# Side-chain changes in a minibinder against ADP-ribosylation/crystallin J1

The target was ADP-ribosylation/crystallin J1 from *Mesorhizobium*.

Target sequence: MSESKPTVTLWRPVGPRELKLIQASGMQAFPPRLPEQPIFYPVTTEAYAVQIARDWNVPASGSGFVTRFDVLKSFLDRYRVEHAGSKAHLEYWIPAEDLPEFNKAIVGKIEVTAAFGKDAKTSG

Starting binder: SDDEEEERLLEILAMMRFLLDDILEEIEAREEGGDDDDPDDDEAIRAFIRFFYRLFFAFRRWRRRQ

Structure prediction before any mutation:
Amino acid sequence: MSESKPTVTLWRPVGPRELKLIQASGMQAFPPRLPEQPIFYPVTTEAYAVQIARDWNVPASGSGFVTRFDVLKSFLDRYRVEHAGSKAHLEYWIPAEDLPEFNKAIVGKIEVTAAFGKDAKTSG
Amino acid sequence: SDDEEEERLLEILAMMRFLLDDILEEIEAREEGGDDDDPDDDEAIRAFIRFFYRLFFAFRRWRRRQ
């Protein structure tokens, strides 16, 4: 019998290409980082993810999406919460080489909680 | 106020990572699909993005230690 393990809810703003790859995983995993991308940076609030998806993913790619997921606290305890910009905007810095283990630490499915840009009306 | 301006600038740079991720992923898709019309330009953009990420995270780690 498995007991309910503590989890931490995180968010990640993604563009349409990353969302397509997440969908291909059955909403269970984020895609591997490209060689140029050394860090995977999920964020700790939905508001921060919304701001990024709306104001940065949409101009870059035409649409932006906010994903929400739960991660085992036991995995995240290995990392510190980081201030990438403002002190109100917190994230984790997961080395790209740790992303496969991060994905295995996701509990349940990755969910899309908001959508912006040309694809927003089809996210219902 | 100097701290507020620095924080705003760092926030912009931090959010730019997500735009650059999308651009890089689009370049990768063009290269994989065999329809990359501007491969030299895409290679230059890819190099800039790599430099940006390395500088951003190195600077943030350095600032955290101060």

All structures and binding effects here are model predictions, and experiments might show otherwise.

## The target loops around Glu36 and Ala84

The first mutant, p.Tyr53Trp, enlarged a ring on binder helix 2 that lay against target Glu36, Gln37 and Pro38. It was predicted to be tolerated, and the starting design remained the current lead. The tryptophan hydrogen-bonded to the Glu36 backbone and touched target Pro38, Ile39 and Tyr41, but binder Phe57 left Tyr41, suggesting an even trade.

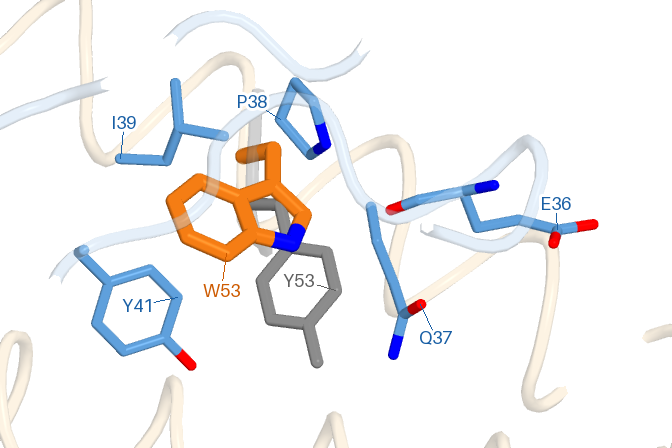
The p.Tyr53Trp change, with the old side chain gray, the new one orange, and target Glu36, Pro38 and Tyr41 blue. The close-ups each come from a single predicted structure, whose polar contacts are dashed; some don't hold up in repeat predictions, and the text doesn't count them.

In p.Glu7Thr/p.Phe56Thr, the helix 1 glutamate had contacted target Ser86 and the Lys87 backbone, and the helix 2 phenylalanine had touched target Ala84. The pair underperformed in silico. Thr7 rested on target Gly85 and Ser86, while Thr56 found no lasting partner, so threonine may have been too short at either site.

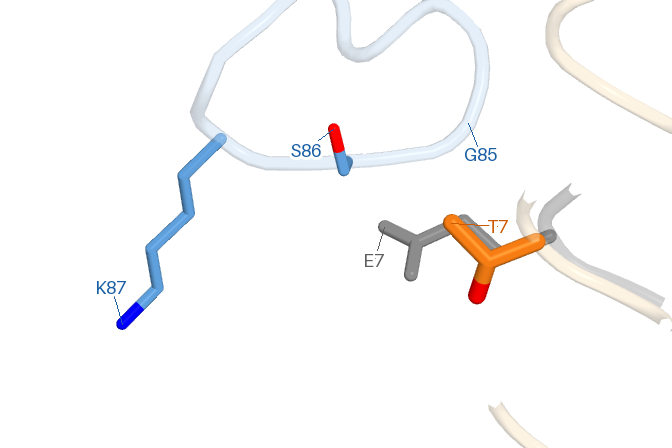
The p.Glu7Thr change beside target Gly85, Ser86 and Lys87.

On helix 1, p.Glu11Asn/p.Leu24Tyr replaced a hydrogen-bond partner of target His89 and a leucine lying on target Leu34, Glu36 and Gln37. The calculation disfavored it. The new residues bonded to the target backbone at Ser86 and Glu36, respectively, perhaps too little to offset losing His89 and the salt bridge from binder Arg46 to Glu36.

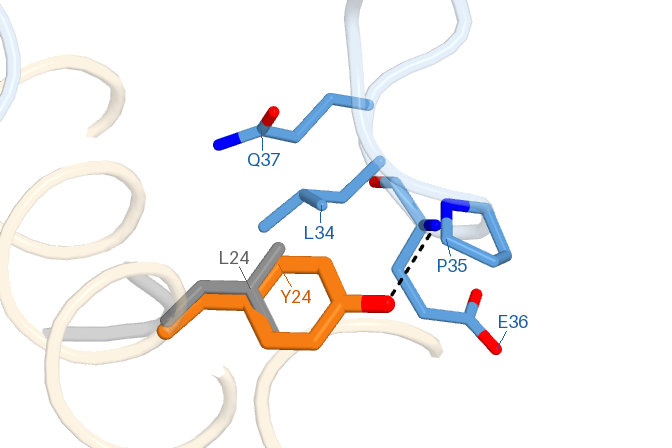
The p.Leu24Tyr change against target Leu34, Glu36 and Gln37.

Near the end of helix 2, p.Arg64Lys altered an arginine that formed a salt bridge with target Glu82, close to target Arg80. This mutant underperformed the current lead in silico. Lysine kept the bridge but no longer packed against Glu82, which may explain the cost.

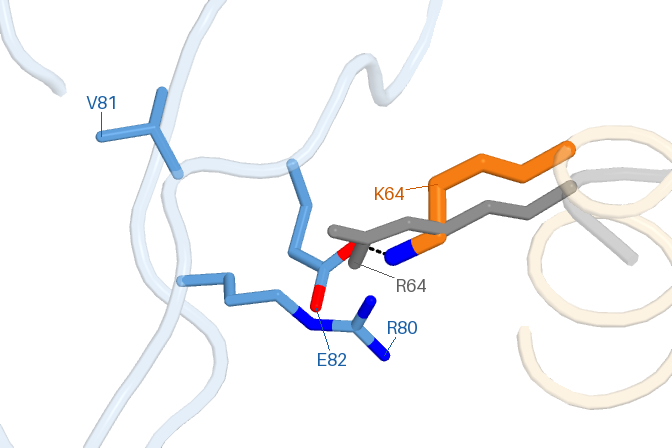
The p.Arg64Lys change near target Arg80 and Glu82.

## The surface around target Tyr41 and Trp56

The mutant p.Asp21Phe/p.Arg46His removed a charge from each helix. Asp21 had paired with target Arg12 and Arg33 and hydrogen-bonded to target Gln37 and Tyr41, while Arg46 had paired with target Glu36. The combination was predicted to be damaging. Both new rings touched the target, but neither formed a salt bridge, a likely source of the loss.

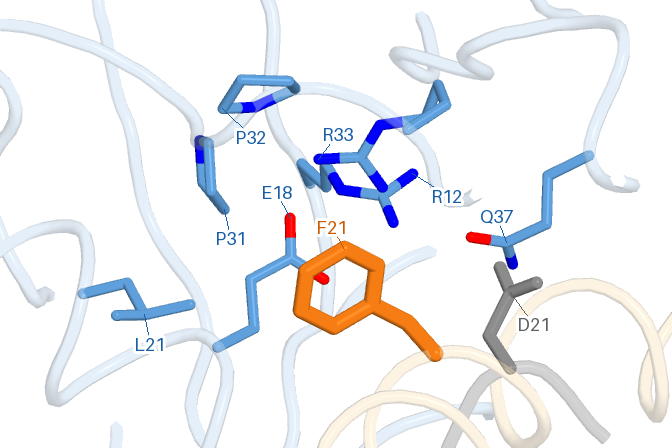
The p.Asp21Phe change among target Arg12, Glu18, Arg33 and Gln37.

In helix 1, p.Arg17Leu/p.Asp22Leu replaced an arginine that lay on target Tyr41 and paired with Glu91, and an aspartate hydrogen-bonded to target Asn57 and Ser61. It was strongly disfavored by the calculation. Leu17 stayed on Tyr41 and Leu22 met target Trp56, Asn57 and Ala60, but nonpolar packing apparently could not replace the polar links.

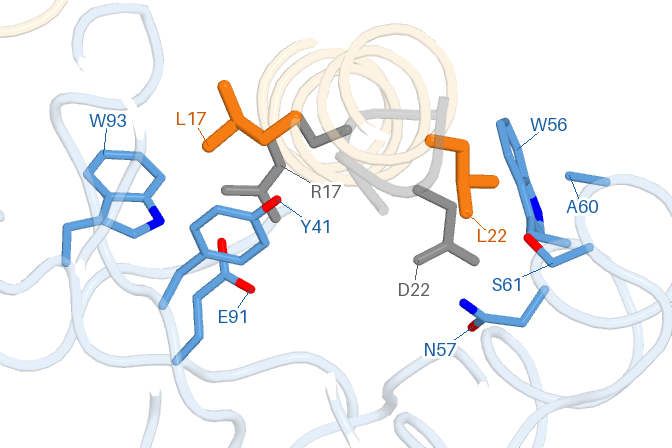
The p.Arg17Leu/p.Asp22Leu changes with target Tyr41, Asn57, Ser61 and Glu91.

Next, p.Glu11Arg/p.Ile12Tyr altered neighbors that touched target His89 and Trp56, respectively. The mutant underperformed in silico. Tyr12 kept the Trp56 contact, whereas Arg11 lay on target Gly85 and missed His89. Either that loss or the bulkier ring could have been responsible.

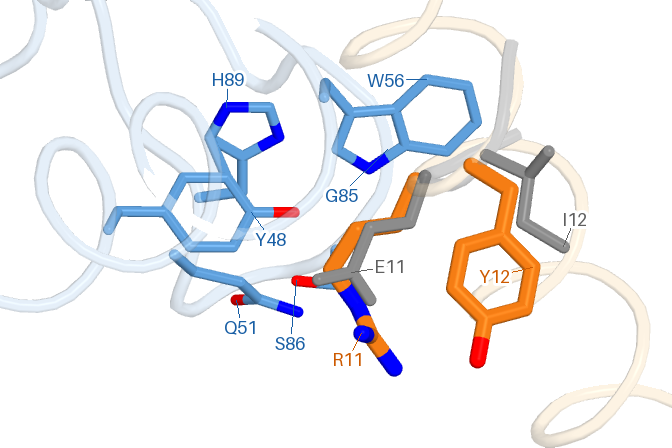
The p.Glu11Arg/p.Ile12Tyr changes near target Trp56, Gly85 and His89.

The mutant p.Met15Gln/p.Tyr53Trp revisited the tyrosine beside target Pro38 and replaced a helix 1 methionine nestled among target Tyr48, Gln51, Ile52 and Trp56. It outperformed the starting design in silico and became the current lead. Gln15 kept most of that packing and added a hydrogen bond to Trp56, while Trp53 repeated its earlier contacts. Because Trp53 alone had been neutral, the gain probably came from the glutamine, by itself or together with the tryptophan.

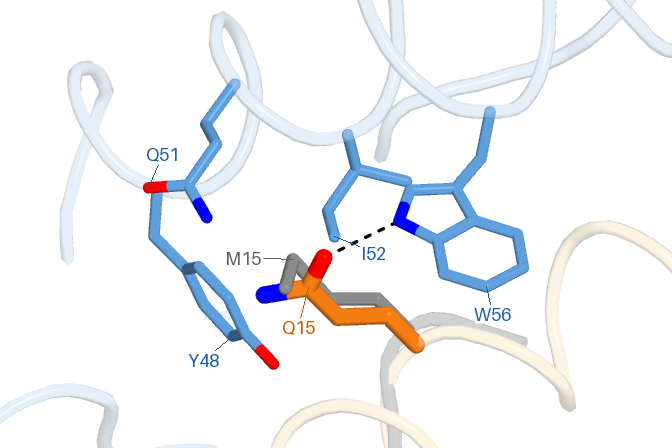
The p.Met15Gln change among target Tyr48, Gln51, Ile52 and Trp56.

## Target Glu36 to Tyr41 and the Ala84 loop

With p.Ala14Ser/p.Trp53Leu, the changes fell on a helix 1 alanine touching target Ala84 and the tryptophan spanning target Pro38, Ile39 and Tyr41. They were predicted to be tolerated but were not carried forward. Ser14 retained its partner, and Leu53 touched only target Gln37. Binder Phe57 returned to Tyr41, possibly compensating for the smaller side chain.

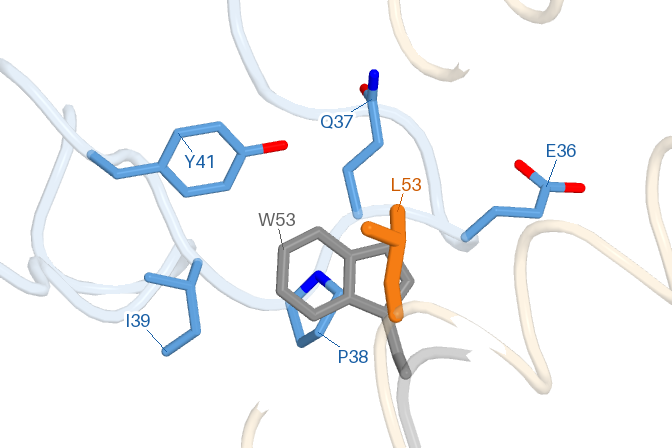
The p.Trp53Leu change beside target Gln37, Pro38, Ile39 and Tyr41.

Both residues replaced in p.Arg17Tyr/p.Trp53Val had rested on target Tyr41, and the arginine had also paired with target Glu91. The mutant underperformed by a wide margin in silico. Tyr17 bonded to the backbone of target Ile39, and Val53 reached only target Pro38. Loss of the salt bridge, and of the bond from binder Asp21 to Tyr41, plausibly contributed.

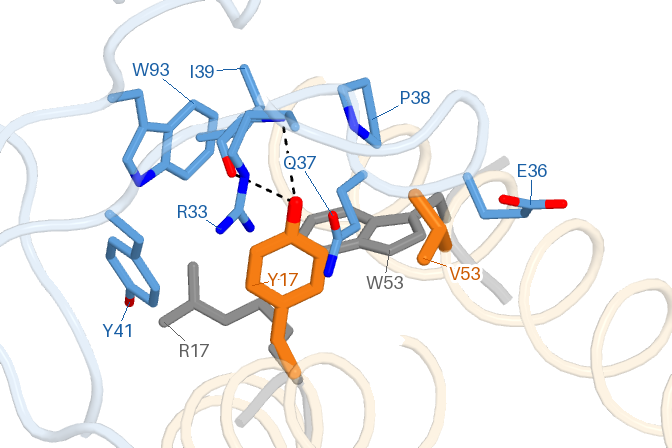
The p.Arg17Tyr/p.Trp53Val changes around target Pro38, Ile39 and Tyr41.

In p.Leu10Ile/p.Ile49His, the helix 1 leucine had only grazed target Ala84 and Gly85, and the helix 2 isoleucine had grazed target Glu36. The calculation disfavored the pair. Ile10 settled against Gly85 and His49 bonded to the Glu36 backbone, added contacts that did not explain the result.

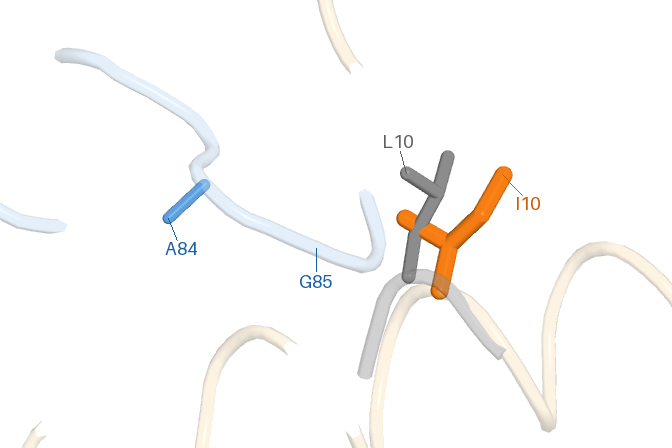
The p.Leu10Ile change next to target Ala84 and Gly85.

The single change p.Arg50Val replaced a helix 2 arginine salt-bridged to target Glu36. It was predicted to be damaging. Valine still touched the glutamate but could not complement its charge, the likely cause.

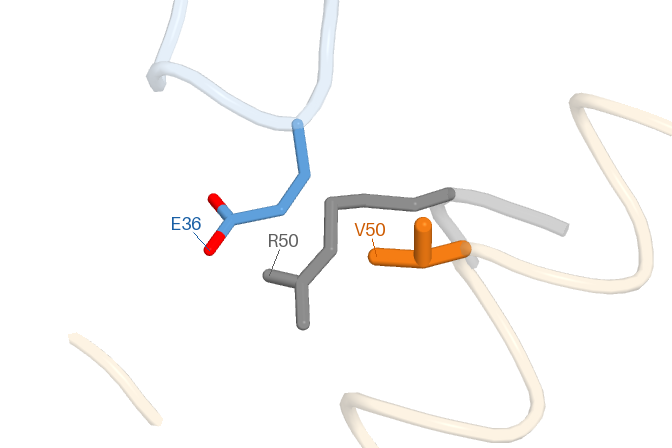
The p.Arg50Val change facing target Glu36.

## Target Arg80 to Trp93

The p.Arg64Lys change was then made in the current lead, where the arginine sat near target Arg80 without a steady bridge to Glu82. The calculation showed little difference, and Arg64 was retained. Lysine made no persistent target contact, but there was presumably little to lose in this background.

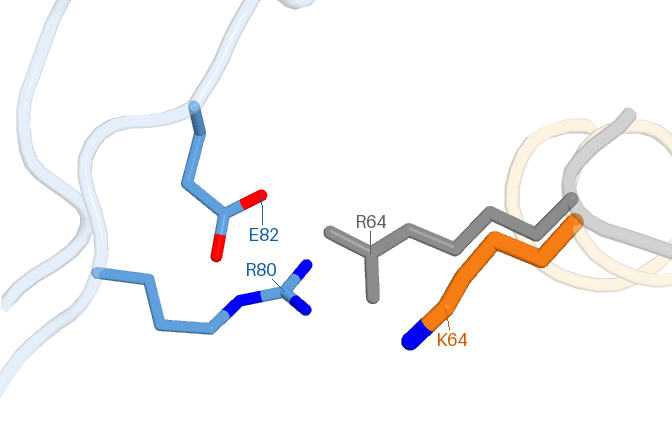
The p.Arg64Lys change with target Arg80 and Glu82.

One helical turn away, p.Arg60Val replaced an arginine that touched target Trp93 and paired with Glu82, but also lay near the positive target Arg80. The mutant was favored by the calculation and became the current lead. Valine kept the Trp93 contact, and binder Arg64 now paired with Glu82. Relief of charge repulsion was a plausible reason.

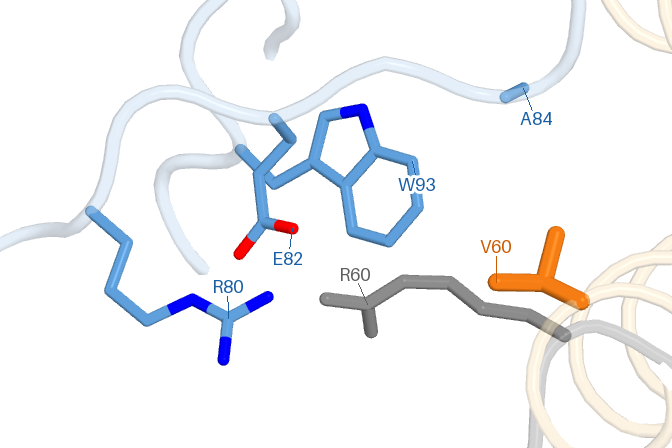
The p.Arg60Val change among target Arg80, Glu82 and Trp93.

Made alone, p.Arg17Tyr altered the binder arginine that engaged target Tyr41 and Glu91. It was predicted to be severely damaging. Tyrosine hydrogen-bonded to target Arg12, Arg33 and the Ile39 and Tyr41 backbones, yet the Glu91 bridge vanished. Binder Asp21 also lost its bond to Tyr41 and lay near the like-charged target Glu18, suggesting that the arginine supported a wider polar network.

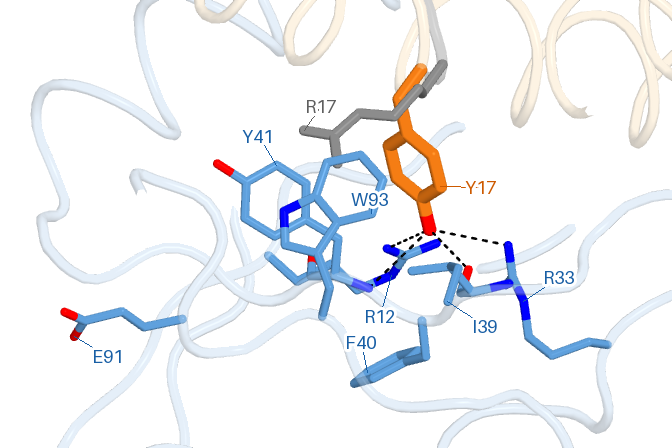
The p.Arg17Tyr change with target Arg12, Arg33, Tyr41 and Glu91.

On helix 1, p.Leu10Tyr/p.Glu26Phe replaced residues touching target Ala84 and target Arg17, respectively. The pair underperformed in silico. Tyr10 bonded to the backbone of target His83, but Phe26 had no stable partner and binder Glu11 lost target His89. Either loss may have mattered.

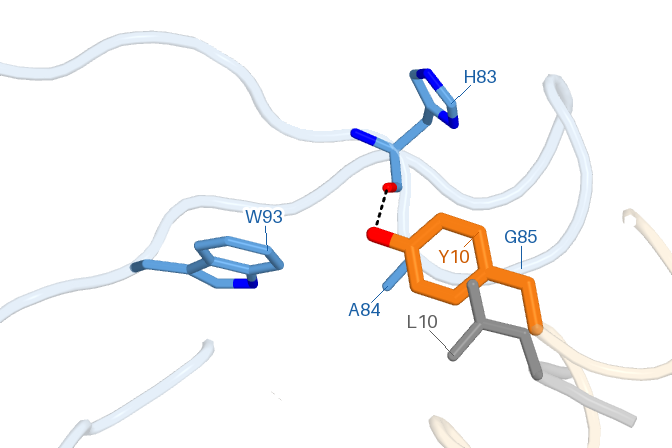
The p.Leu10Tyr change along target His83, Ala84 and Gly85.

The p.Glu11Arg mutant reversed the charge of a residue hydrogen-bonded to target His89 and the Ser86 backbone. It was predicted to be tolerated, leaving the current lead in place. Arginine bonded to the backbone of target Gly85 and still touched His89, so that contact may have mattered more than charge.

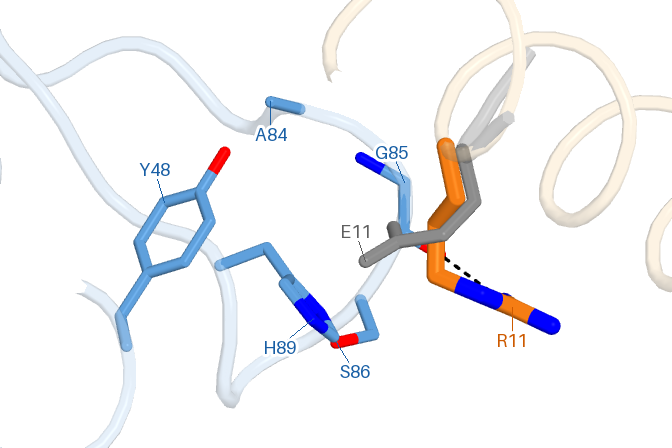
The p.Glu11Arg change near target Gly85, Ser86 and His89.

## The whole interface

The best design carried p.Met15Gln/p.Tyr53Trp/p.Arg60Val. It far outperformed the starting binder in silico, and its interface was predicted with confidence.

Final binder: SDDEEEERLLEILAQMRFLLDDILEEIEAREEGGDDDDPDDDEAIRAFIRFFWRLFFAFVRWRRRQ

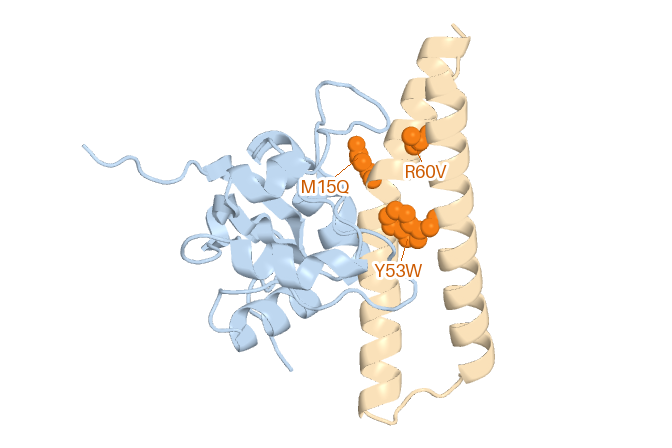
The final complex, with the target pale blue, the binder pale orange and the changed side chains as orange spheres.

The predictions favored a binder that matched the target's charges, most clearly with arginine at binder position 17 for target Glu91 and at position 50 for target Glu36. Paired changes gave less direct support for binder Asp21, Asp22 and Arg46. Position 15 suited a glutamine that both packed and hydrogen-bonded at target Trp56, and position 60 suited a small nonpolar residue against target Trp93. Position 53 accepted tyrosine, tryptophan or, alongside Ser14, leucine, while position 11 accepted either charge when contact with target His89 persisted.

The predictions argued against trading salt bridges for rings or aliphatic side chains, even when new contacts appeared. The exception was binder position 60, where the bridging arginine also lay close to a like charge on the target.